Researcher: The target is a Nudix hydrolase domain-containing protein from Bacillales: MSDYIKEMRRLIGTQPLMVAGATVLCINERKELLLQYRSDADIWGLPGGVMEYGESLEETAGRELHEETGLLAGELQFIRILSGPEECHTYPNGDQIYGITAVYLARTTTGTLKITRESRELRYFPLDDLPSPLVPKARRIVNELSPEWM

The starting binder is a nanobody: QVQLVETGGGLVQPGGSLRLSCAASGFRISKSGMGWARQVPGKGLEWVSYIDTDGDTYYQSSVKGRFTISRDNAKSTVYLQMNSLKPEDTAVYYCARVLPKGFGGFFGPEVLYWGQGTQVTVSS

A model of the two together, with the target as the first chain:
Amino acid sequence: MSDYIKEMRRLIGTQPLMVAGATVLCINERKELLLQYRSDADIWGLPGGVMEYGESLEETAGRELHEETGLLAGELQFIRILSGPEECHTYPNGDQIYGITAVYLARTTTGTLKITRESRELRYFPLDDLPSPLVPKARRIVNELSPEWM
Amino acid sequence: QVQLVETGGGLVQPGGSLRLSCAASGFRISKSGMGWARQVPGKGLEWVSYIDTDGDTYYQSSVKGRFTISRDNAKSTVYLQMNSLKPEDTAVYYCARVLPKGFGGFFGPEVLYWGQGTQVTVSS
């Protein structure tokens, strides 16, 4: 739910808005990464989304993982925060945003992968053979962090 | 495969008009944000106009009131009607398929595909 962002845009227009979100690296025992094929964009990406009012970032990560893939994370390992000037953006509609993203690793999950309204396909890919097309930021994050995982 | 092909550029006098077309294939433009960006000589790439999945339209302040973005879903084509053209509108214009919000908790616009561009030259 992004009612907060919609309400803030109504109040402040295109002025800079600081928001937070979480993304999840689900990596199985075979060192494969869970990706979802987004029906709305025809591209592979990581599970994750915008923090809702009142959530911790861990709760955001877990909720988005479950909503998008059907999986429940066992333990979420905090990896890093993405922040700084490179996370400041102007959208094509003129809206300015400073996005702060927490990156989590999930090594264990329960549940069964389920196709959702947001995902046409869910698959595990070897970390050294990621698909195309893939959201560029997701590819960068995986490439920058993979030497330190498993 | 996804392809975006721009047409309709050319040489025009100040005050004139042009209509750019962007023929899209390999995806449904009705389900995608689409934009026009331009590369002005000596400057970086800048957004000109954008139409979202709900059909809402947005314009850079320097072109608002002069340019109109539209799309024809049946023809898989996005248009940019450019009126009252000025020399400073001289640029290569690119059509783009845009992911306007981050997925997976990321927050940047991501251009998924660019067209090849079409030159617009406004000169007397």
């Amino acid at each position: 739910m992004s009612d907060y962002i919609k309400e803030m845009r109504r109040l402040i227009g295109t002025q800079p808005l600081m928001v937070a979100g979480a993304t999840v690296l689900c990596i199985n025992e075979r060192k494969e990464l869970l990706l979802q094929y987004r029906s709305d964009a025809d591209i592979w990406g990581l599970p994750g989304g915008v923090m809702e009012y009142g959530e911790s970032l861990e709760e955001t990560a877990g909720r988005e993982l479950h909503e998008e893939t059907g999986l429940l994370a066992g333990e979420l390992q905090f990896i890093r925060i993405l922040s700084g000037p490179e996370e400041c953006h102007t959208y094509p509609n003129g809206d300015q945003i400073y996005g702060i993203t927490a990156v989590y690793l999930a090594r264990t999950t329960t549940g069964t992968l389920k196709i959702t309204r947001e995902s046409r396909e869910l698959r595990y890919f070897p970390l050294d053979d990621l698909p195309s097309p893939l959201v560029p930021k997701a590819r960068r994050i995986v490439n920058e962090l993979s030497p330190e995982w498993m | 495969q996804v392809q975006l092909v721009e047409t309709g550029g050319g040489l025009v006098q100040p005050g004139g008009s042009l209509r750019l077309s962007c023929a899209a294939s390999g995806f449904r433009i009705s389900k995608s944000g689409m934009g026009w960006a331009r590369q002005v000589p000596g400057k970086g790439l800048e957004w000109v106009s954008y139409i979202d999945t709900d059909g809402d339209t947005y314009y850079q302040s320097s072109v608002k009131g002069r340019f109109t973005i539209s799309r024809d879903n049946a023809k898989s084509t996005v248009y940019l009607q450019m009126n009252s053209l000025k020399p400073e509108d001289t640029a290569v214009y690119y059509c783009a398929r845009v992911l306007p919000k981050g997925f997976g908790g990321f927050f940047g616009p991501e251009v998924l595909y660019w067209g090849q561009g079409t030159q617009v030259t406004v000169s007397s």

How does it sit?

Modeller: Every structure and binding outcome here is computed rather than measured. Numbering is sequential along each chain, not an antibody scheme.

The binder's CDR3 loop supplies most contacts. Its Phe106 nestles among target Thr23, Leu46, Leu82, Thr101, Lys137, Ala138 and Ile141, while Phe107 covers target strand residues Val19, Ala20, Gly21, Val50 and Gly99. The backbones of binder Gly104 and Gly105 hydrogen-bond to target Thr23 and Thr101, respectively. Outside CDR3, framework Trp47 and CDR2 Tyr50 and Tyr58 meet the target's Pro92–Asn93 loop.

Researcher: Call the running best binder the template. Does Pro100Gly with Phe106Pro improve or worsen its binding?

Modeller: It is predicted to worsen it greatly. Binder Pro100 has no stable contact to lose, whereas Phe106 fills a largely hydrophobic pocket. The variant has no reliable pose, but losing that ring and altering the loop's flexibility are both plausible causes.

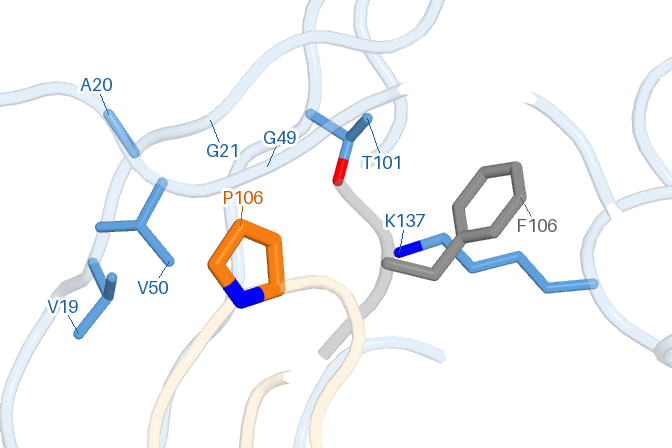
Phe106Pro near target Val19, Thr101 and Lys137, with the old side chain gray, the new one orange and target residues blue. Throughout, dashed lines are the polar contacts of just the one model drawn; the text follows the consensus of the predictions, so the two can differ.

Researcher: Before I order Phe107Leu with Leu112Ile, does the pair hurt binding?

Modeller: Yes, predicted binding suffers. In the template's CDR3, Phe107 covers the target strands and Leu112 touches target Ile43. Both replacements remain hydrophobic, so shape may matter, though their contacts cannot be placed confidently.

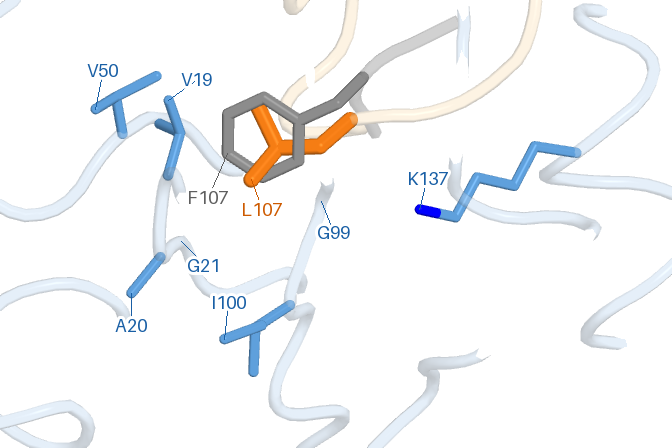
Phe107Leu near target Val19, Gly21 and Val50.

Researcher: Does Gly105Ala with Phe106Asp leave binding intact?

Modeller: No, it impairs modelled binding, and no dependable pose emerges. Alanine adds bulk where the binder backbone bonds to target Thr101. Aspartate would put a charge near target Leu46, Leu82 and Ile141, where burial is probably costly.

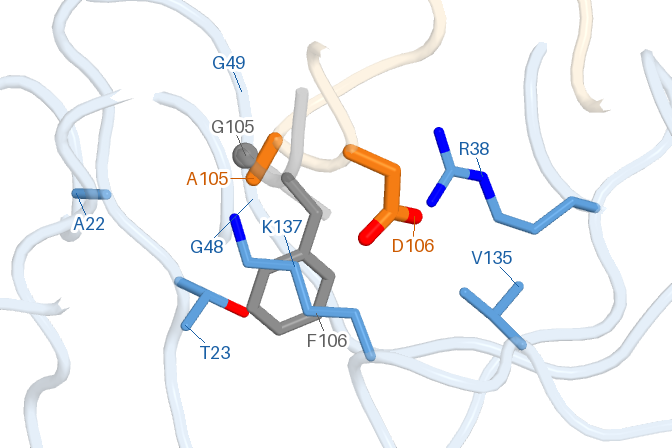
Phe106Asp and Gly105Ala near target Thr23, Val135 and Lys137.

Researcher: Should the Tyr58His, Phe103Asp variant bind worse than the template?

Modeller: Yes, it is expected to. Template Tyr58 rests against target Asn93, and CDR3 Phe103 against target Arg38 and Ala41. Smaller, more polar replacements may sacrifice that packing, but their placement is uncertain.

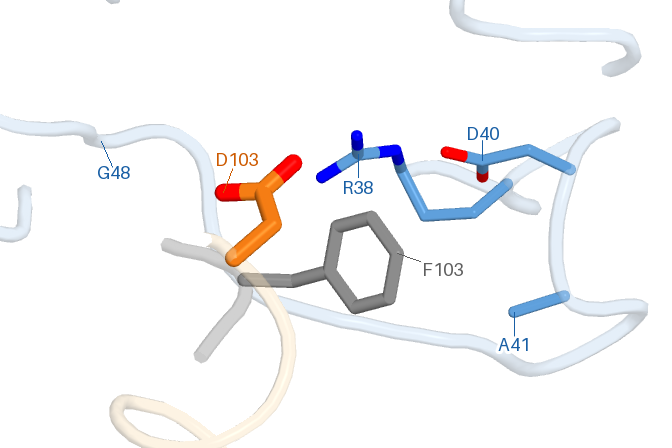
Phe103Asp laid onto the template's pose, near target Arg38, Asp40 and Ala41.

Researcher: Should Pro100Tyr with Phe107Thr go into affinity maturation?

Modeller: Optional; predicted binding is about the same, and the template stays. Binder Thr107 only grazes the surface that phenylalanine covers, while Tyr100 gains packing with target Met1, Tyr91 and Asp95, plus a hydrogen bond to that aspartate. The gain may offset the loss.

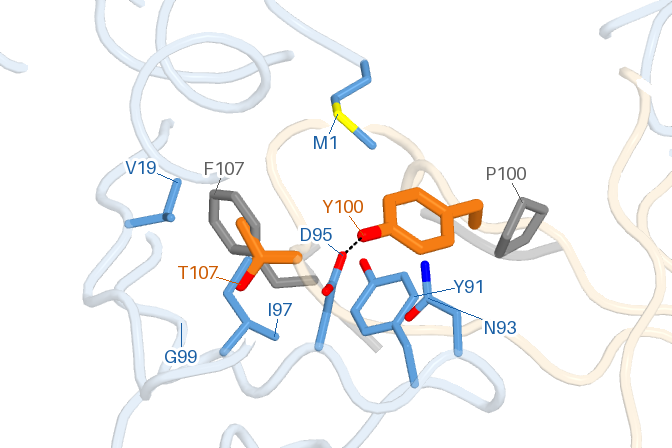
Phe107Thr and Pro100Tyr near target Met1, Tyr91, Asp95 and Ile97.

Researcher: Does Tyr58Phe with Gly108Met improve or worsen binding?

Modeller: It worsens predicted binding. Binder position 58, beside target Asn93, loses its hydroxyl, and CDR3 Gly108, which only brushes target His89 and Tyr91, gains a long side chain. Without a trustworthy pose, the cause stays open.

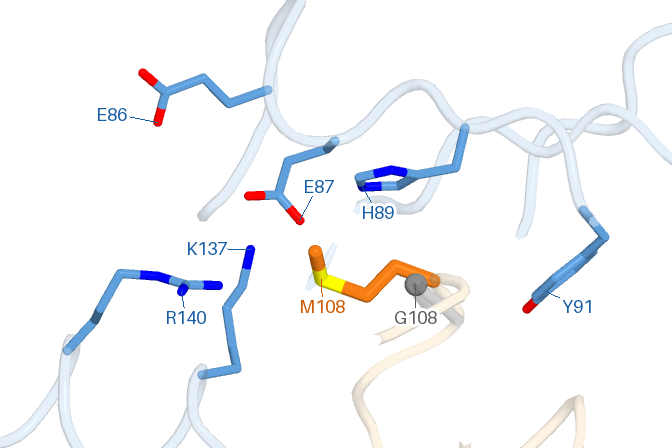
Gly108Met near target Glu87, His89 and Tyr91.

Researcher: Before Arg97Asn with Phe107Asn goes on the order sheet, does it hurt binding?

Modeller: Yes, computed binding weakens, and the pose is uncertain. CDR3 Arg97 forms a salt bridge with target Asp42 and a hydrogen bond to the target's Ala41 backbone. Asparagine lacks that charge and reach, and at binder position 107 it probably suits the nonpolar strands poorly.

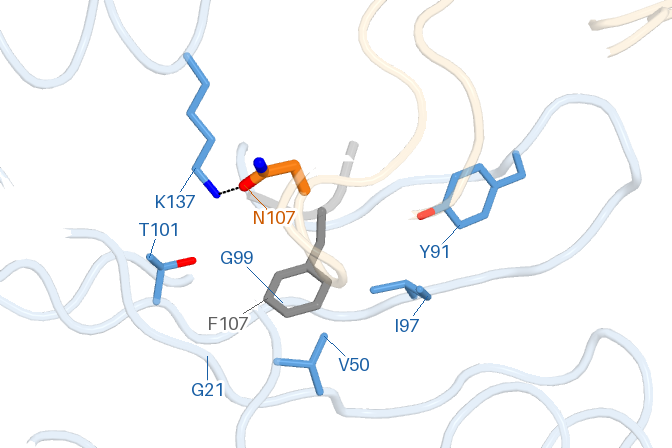
Phe107Asn near target Gly21, Val50 and Ile97.

Researcher: Should a variant with Val98Ala, Pro100Tyr and Gly104His bind worse than the template?

Modeller: Yes, far worse by prediction, with no convincing pose. Binder Val98 only skims target Pro92, and Tyr100 appeared in a neutral pair. Suspicion therefore falls on histidine crowding the loop where it bonds to target Thr23, though this trial cannot separate the changes.

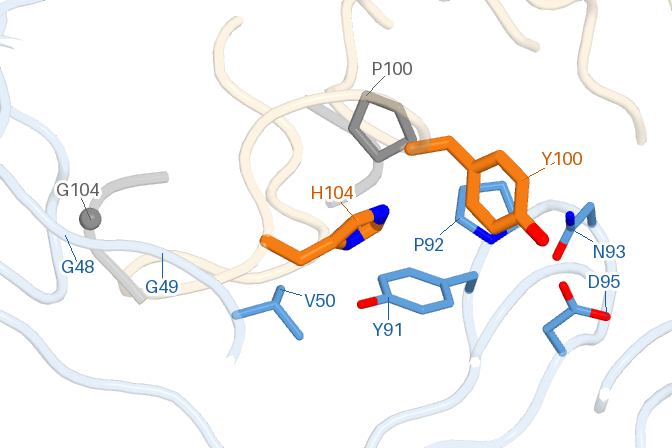
Gly104His and Pro100Tyr laid onto the template's pose, near target Gly48, Tyr91 and Asp95.

Researcher: Should Phe103Gln, Gly105Leu and Tyr113Leu go into maturation together?

Modeller: No; they seem to undermine modelled binding. Binder Tyr113 hardly reaches target Pro133, so likelier causes are losing the ring against target Arg38 and Ala41, or adding bulk near target Thr101. The new contacts are too uncertain to say.

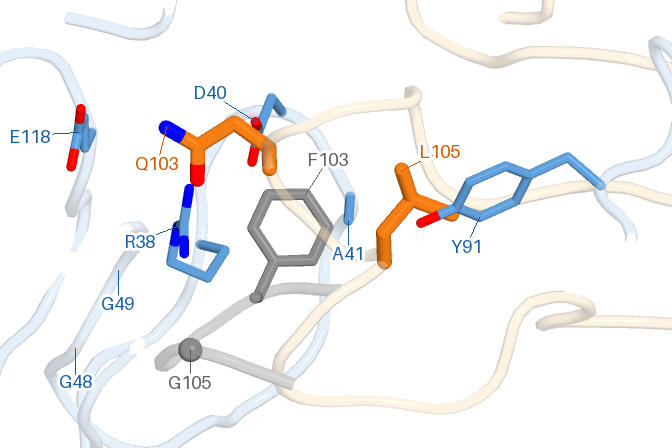
Phe103Gln and Gly105Leu laid onto the template's pose, near target Arg38, Ala41 and Gly48.

Researcher: Does Tyr50Phe with Lys101Pro improve or worsen binding?

Modeller: It improves predicted binding, and both changes enter the template. Binder Phe50 keeps target Pro92 and adds Asn93. In CDR3, Lys101 scarcely meets target Tyr91, whereas proline packs against target Ile5, Tyr91 and Ile97. Binder Val98 now rests on target Pro92, and binder Phe107 gains target Ile97 and a backbone hydrogen bond to Tyr91. Proline may suit this nonpolar patch while steadying the loop, but neither change is isolated.

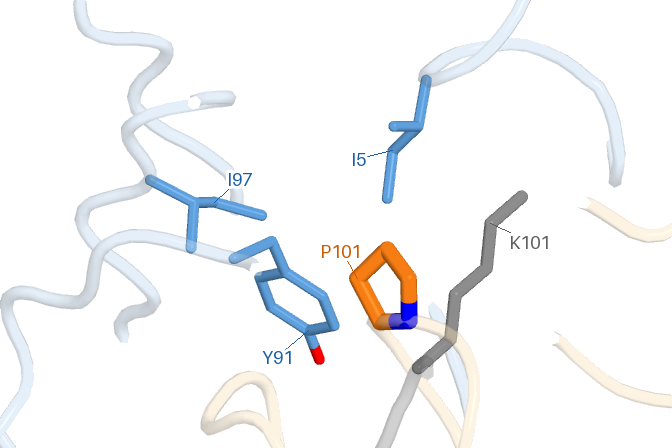
Lys101Pro near target Ile5, Tyr91 and Ile97.

Researcher: Before I order Gly105Pro with Phe107Met, does it hurt binding?

Modeller: Yes, predicted binding suffers against the new template. Binder Pro105 keeps the bond to target Thr101 and presses on Thr23 and Gly48, but binder Gly104 loses its bond to target Thr23. Binder Met107 retains only target Val19, Val50 and Gly99 of the ring's partners. Either loss could contribute.

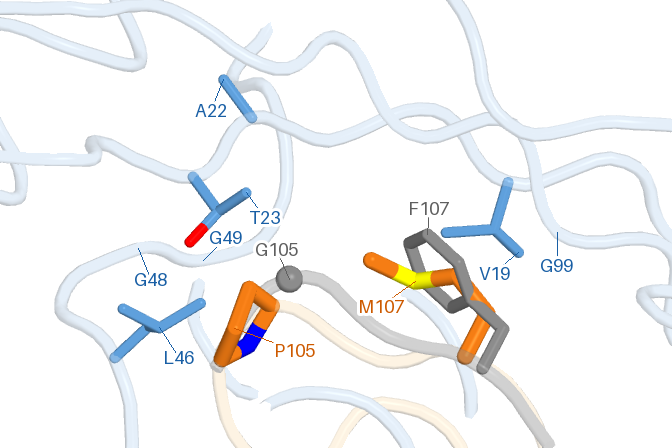
Phe107Met and Gly105Pro near target Val19, Thr23 and Gly48.

Researcher: Does Phe103Lys with Gly105Pro leave binding intact?

Modeller: No, it impairs computed binding. Template Phe103 lies against target Arg38, Ala41, Ile43 and Val135; lysine merely brushes Arg38 and Asp40. Binder Pro105 bonds to target Lys137 instead of Thr101 and touches target Thr23, which loses its contacts with binder Gly104 and Phe106. Proline may be distorting this stretch.

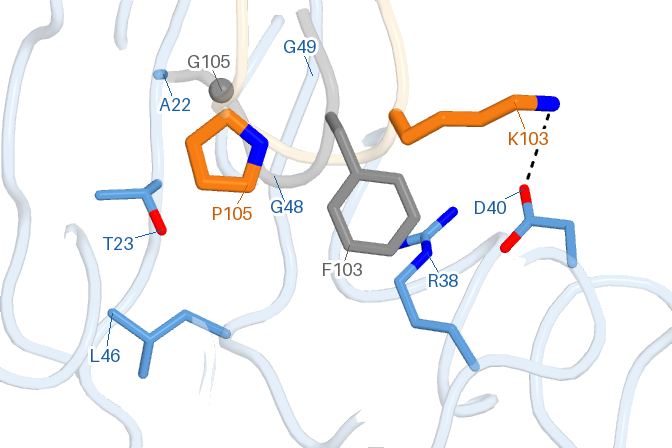
Gly105Pro and Phe103Lys near target Thr23, Arg38 and Asp40.

Researcher: We are deciding what to keep, so should Gly104Ser with Gly108Phe bind worse than the template?

Modeller: Yes, it is predicted to be far worse. The glycines' backbone bonds to target Thr23 and Tyr91 disappear, and binder Ser104 makes only glancing contacts. Binder Phe108 gains target Glu87, His89, Ile97 and Gly99, and binder Asp52 and Asp56 form salt bridges with target Lys6. Those additions apparently cannot replace the backbone fit.

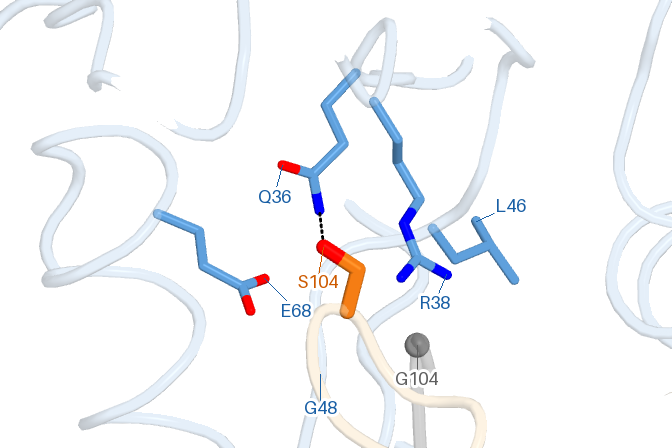
Gly104Ser near target Gln36, Arg38, Leu46 and Gly48.

Researcher: Should Pro101Phe with Gly105Ala go into maturation?

Modeller: No; the pair seems to weaken predicted binding. Binder Phe101 keeps target Tyr91 but trades Ile5 and Ile97 for Met1. Binder Ala105 keeps its backbone bond and adds target Gly21, Ala22 and Gly49, yet its neighbours lose the bond to target Thr23 and packing against Leu82. Even a methyl group may displace the loop.

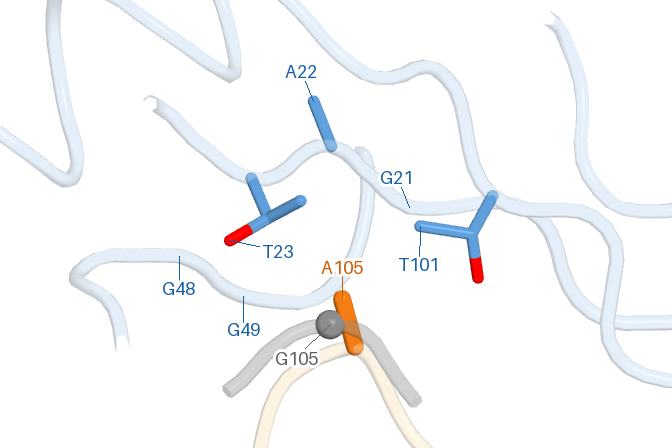
Gly105Ala near target Gly21, Ala22, Gly49 and Thr101.

Researcher: Does Phe50Tyr with Pro109Gly improve or worsen binding?

Modeller: It greatly worsens modelled binding. Restored binder Tyr50 keeps target Pro92 but loses Asn93. CDR3 Pro109 packs against target His89 and Tyr91, whereas glycine only skims the latter. Binder Gly104 and Gly105 also lose their threonine bonds, suggesting that this combination unsettles the loop without enough compensation.

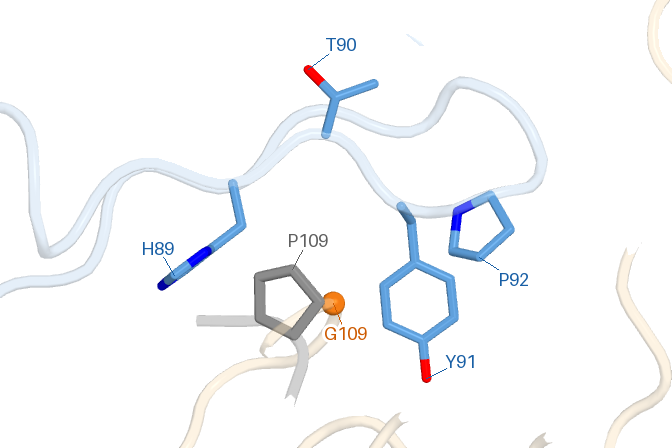
Pro109Gly near target His89, Tyr91 and Pro92.

Researcher: Before I order Phe103Asn, Gly105Ala and Tyr113Phe together, do they hurt binding?

Modeller: Yes, binding is expected to suffer. Binder Asn103 exchanges broad packing for a hydrogen bond to target Arg38. Binder Ala105 adds target Ala22, and binder Phe113 gains target Pro133. However, the bond to target Thr23 goes again, as does binder Pro101's contact with target Ile5, and the losses may outweigh the gains.

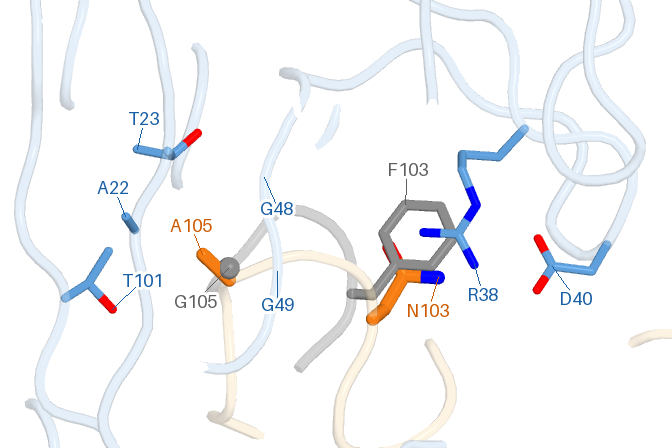
Phe103Asn and Gly105Ala near target Ala22, Arg38 and Thr101.

Researcher: Do Phe103Lys, Phe107Met and Pro109Gly together leave binding intact?

Modeller: Yes, and they improve it in the prediction, so all three enter the template. The pose shifts. Binder Met107 covers target Val19, Ala20, Gly21, Val50 and Gly99 like the ring, gives up Ile5 and Ile97, and adds Gly49, Ile100 and Thr101. Its backbone bond moves from target Tyr91 to Thr101. Binder Gly109 trades proline's packing for a backbone bond to target Lys137, while binder Lys103 loses the ring's contacts and only grazes target Asp40.

Each change appeared earlier in a losing combination. Perhaps together they let flexible methionine settle further along the strands.

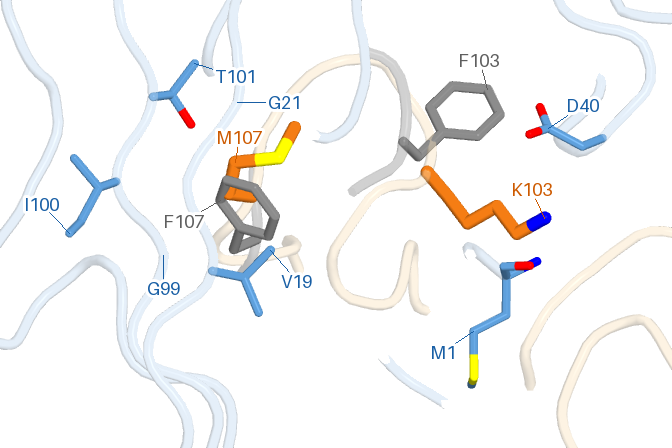
Phe107Met and Phe103Lys near target Val19, Asp40, Ile100 and Thr101.

Researcher: Do Phe27His, Gly105Glu and Glu110Trp leave binding intact?

Modeller: No, they severely impair predicted binding and leave no reliable pose. CDR1 Phe27 only brushes target Asp42. Binder Gly105 lies near target Thr23, Leu46 and Gly48, where glutamate may not fit. Binder Glu110 packs against target Pro136 and Lys137 and bonds to the latter's backbone, an arrangement tryptophan could disrupt.

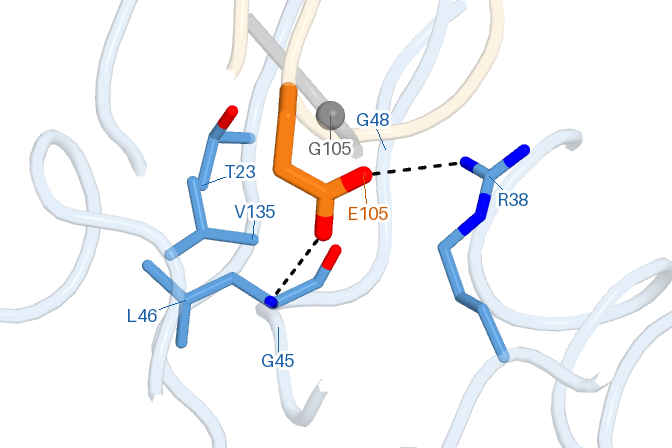
Gly105Glu near target Thr23, Arg38, Leu46 and Gly48.

Researcher: Which design comes out best?

Modeller: The one carrying Tyr50Phe, Lys101Pro, Phe103Lys, Phe107Met and Pro109Gly: QVQLVETGGGLVQPGGSLRLSCAASGFRISKSGMGWARQVPGKGLEWVSFIDTDGDTYYQSSVKGRFTISRDNAKSTVYLQMNSLKPEDTAVYYCARVLPPGKGGFMGGEVLYWGQGTQVTVSS

It is predicted to bind far better than the start, with moderate confidence in its interface.

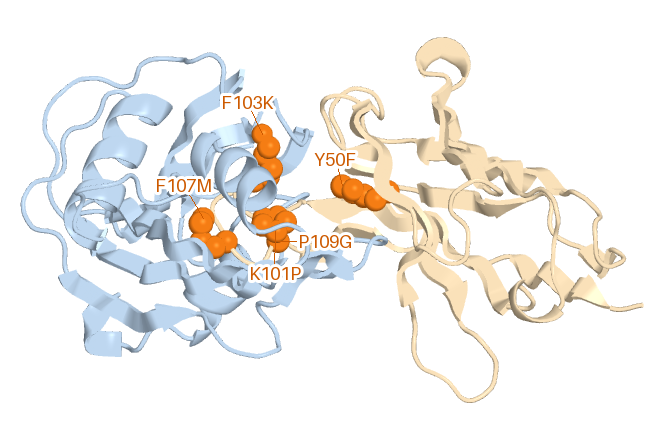
The whole final complex, with the target pale blue, the binder pale orange and side chains that differ from the start as orange spheres.

Researcher: What does this target want from a binder?

Modeller: The predictions favor hydrophobic CDR3 anchors: Phe106 in the pocket by target Leu82 and Ile141, and methionine or phenylalanine at 107, depending on the surrounding loop, across the target's Val19 and Val50 strands. They also favor binder Pro101 against target Ile97, together with aromatic Trp47, Phe50 and Tyr58 around target Pro92.

Polar contacts complete the modelled interface. Binder Arg28 and Asp54 form salt bridges with target Asp42 and Lys6, respectively, binder Arg97 bonds to target Ala41, and binder Gly109 and Glu110 bond to target Lys137.

The predictions favor keeping glycine at binder positions 104 and 105 and avoiding proline or aspartate at 106. Every variant altering those positions fares worse, although always alongside other changes. Avoid trading the loop's backbone fit for extra bulk, and treat binder Lys103, Met107 and Gly109 as a set, since their predicted benefit appears only together.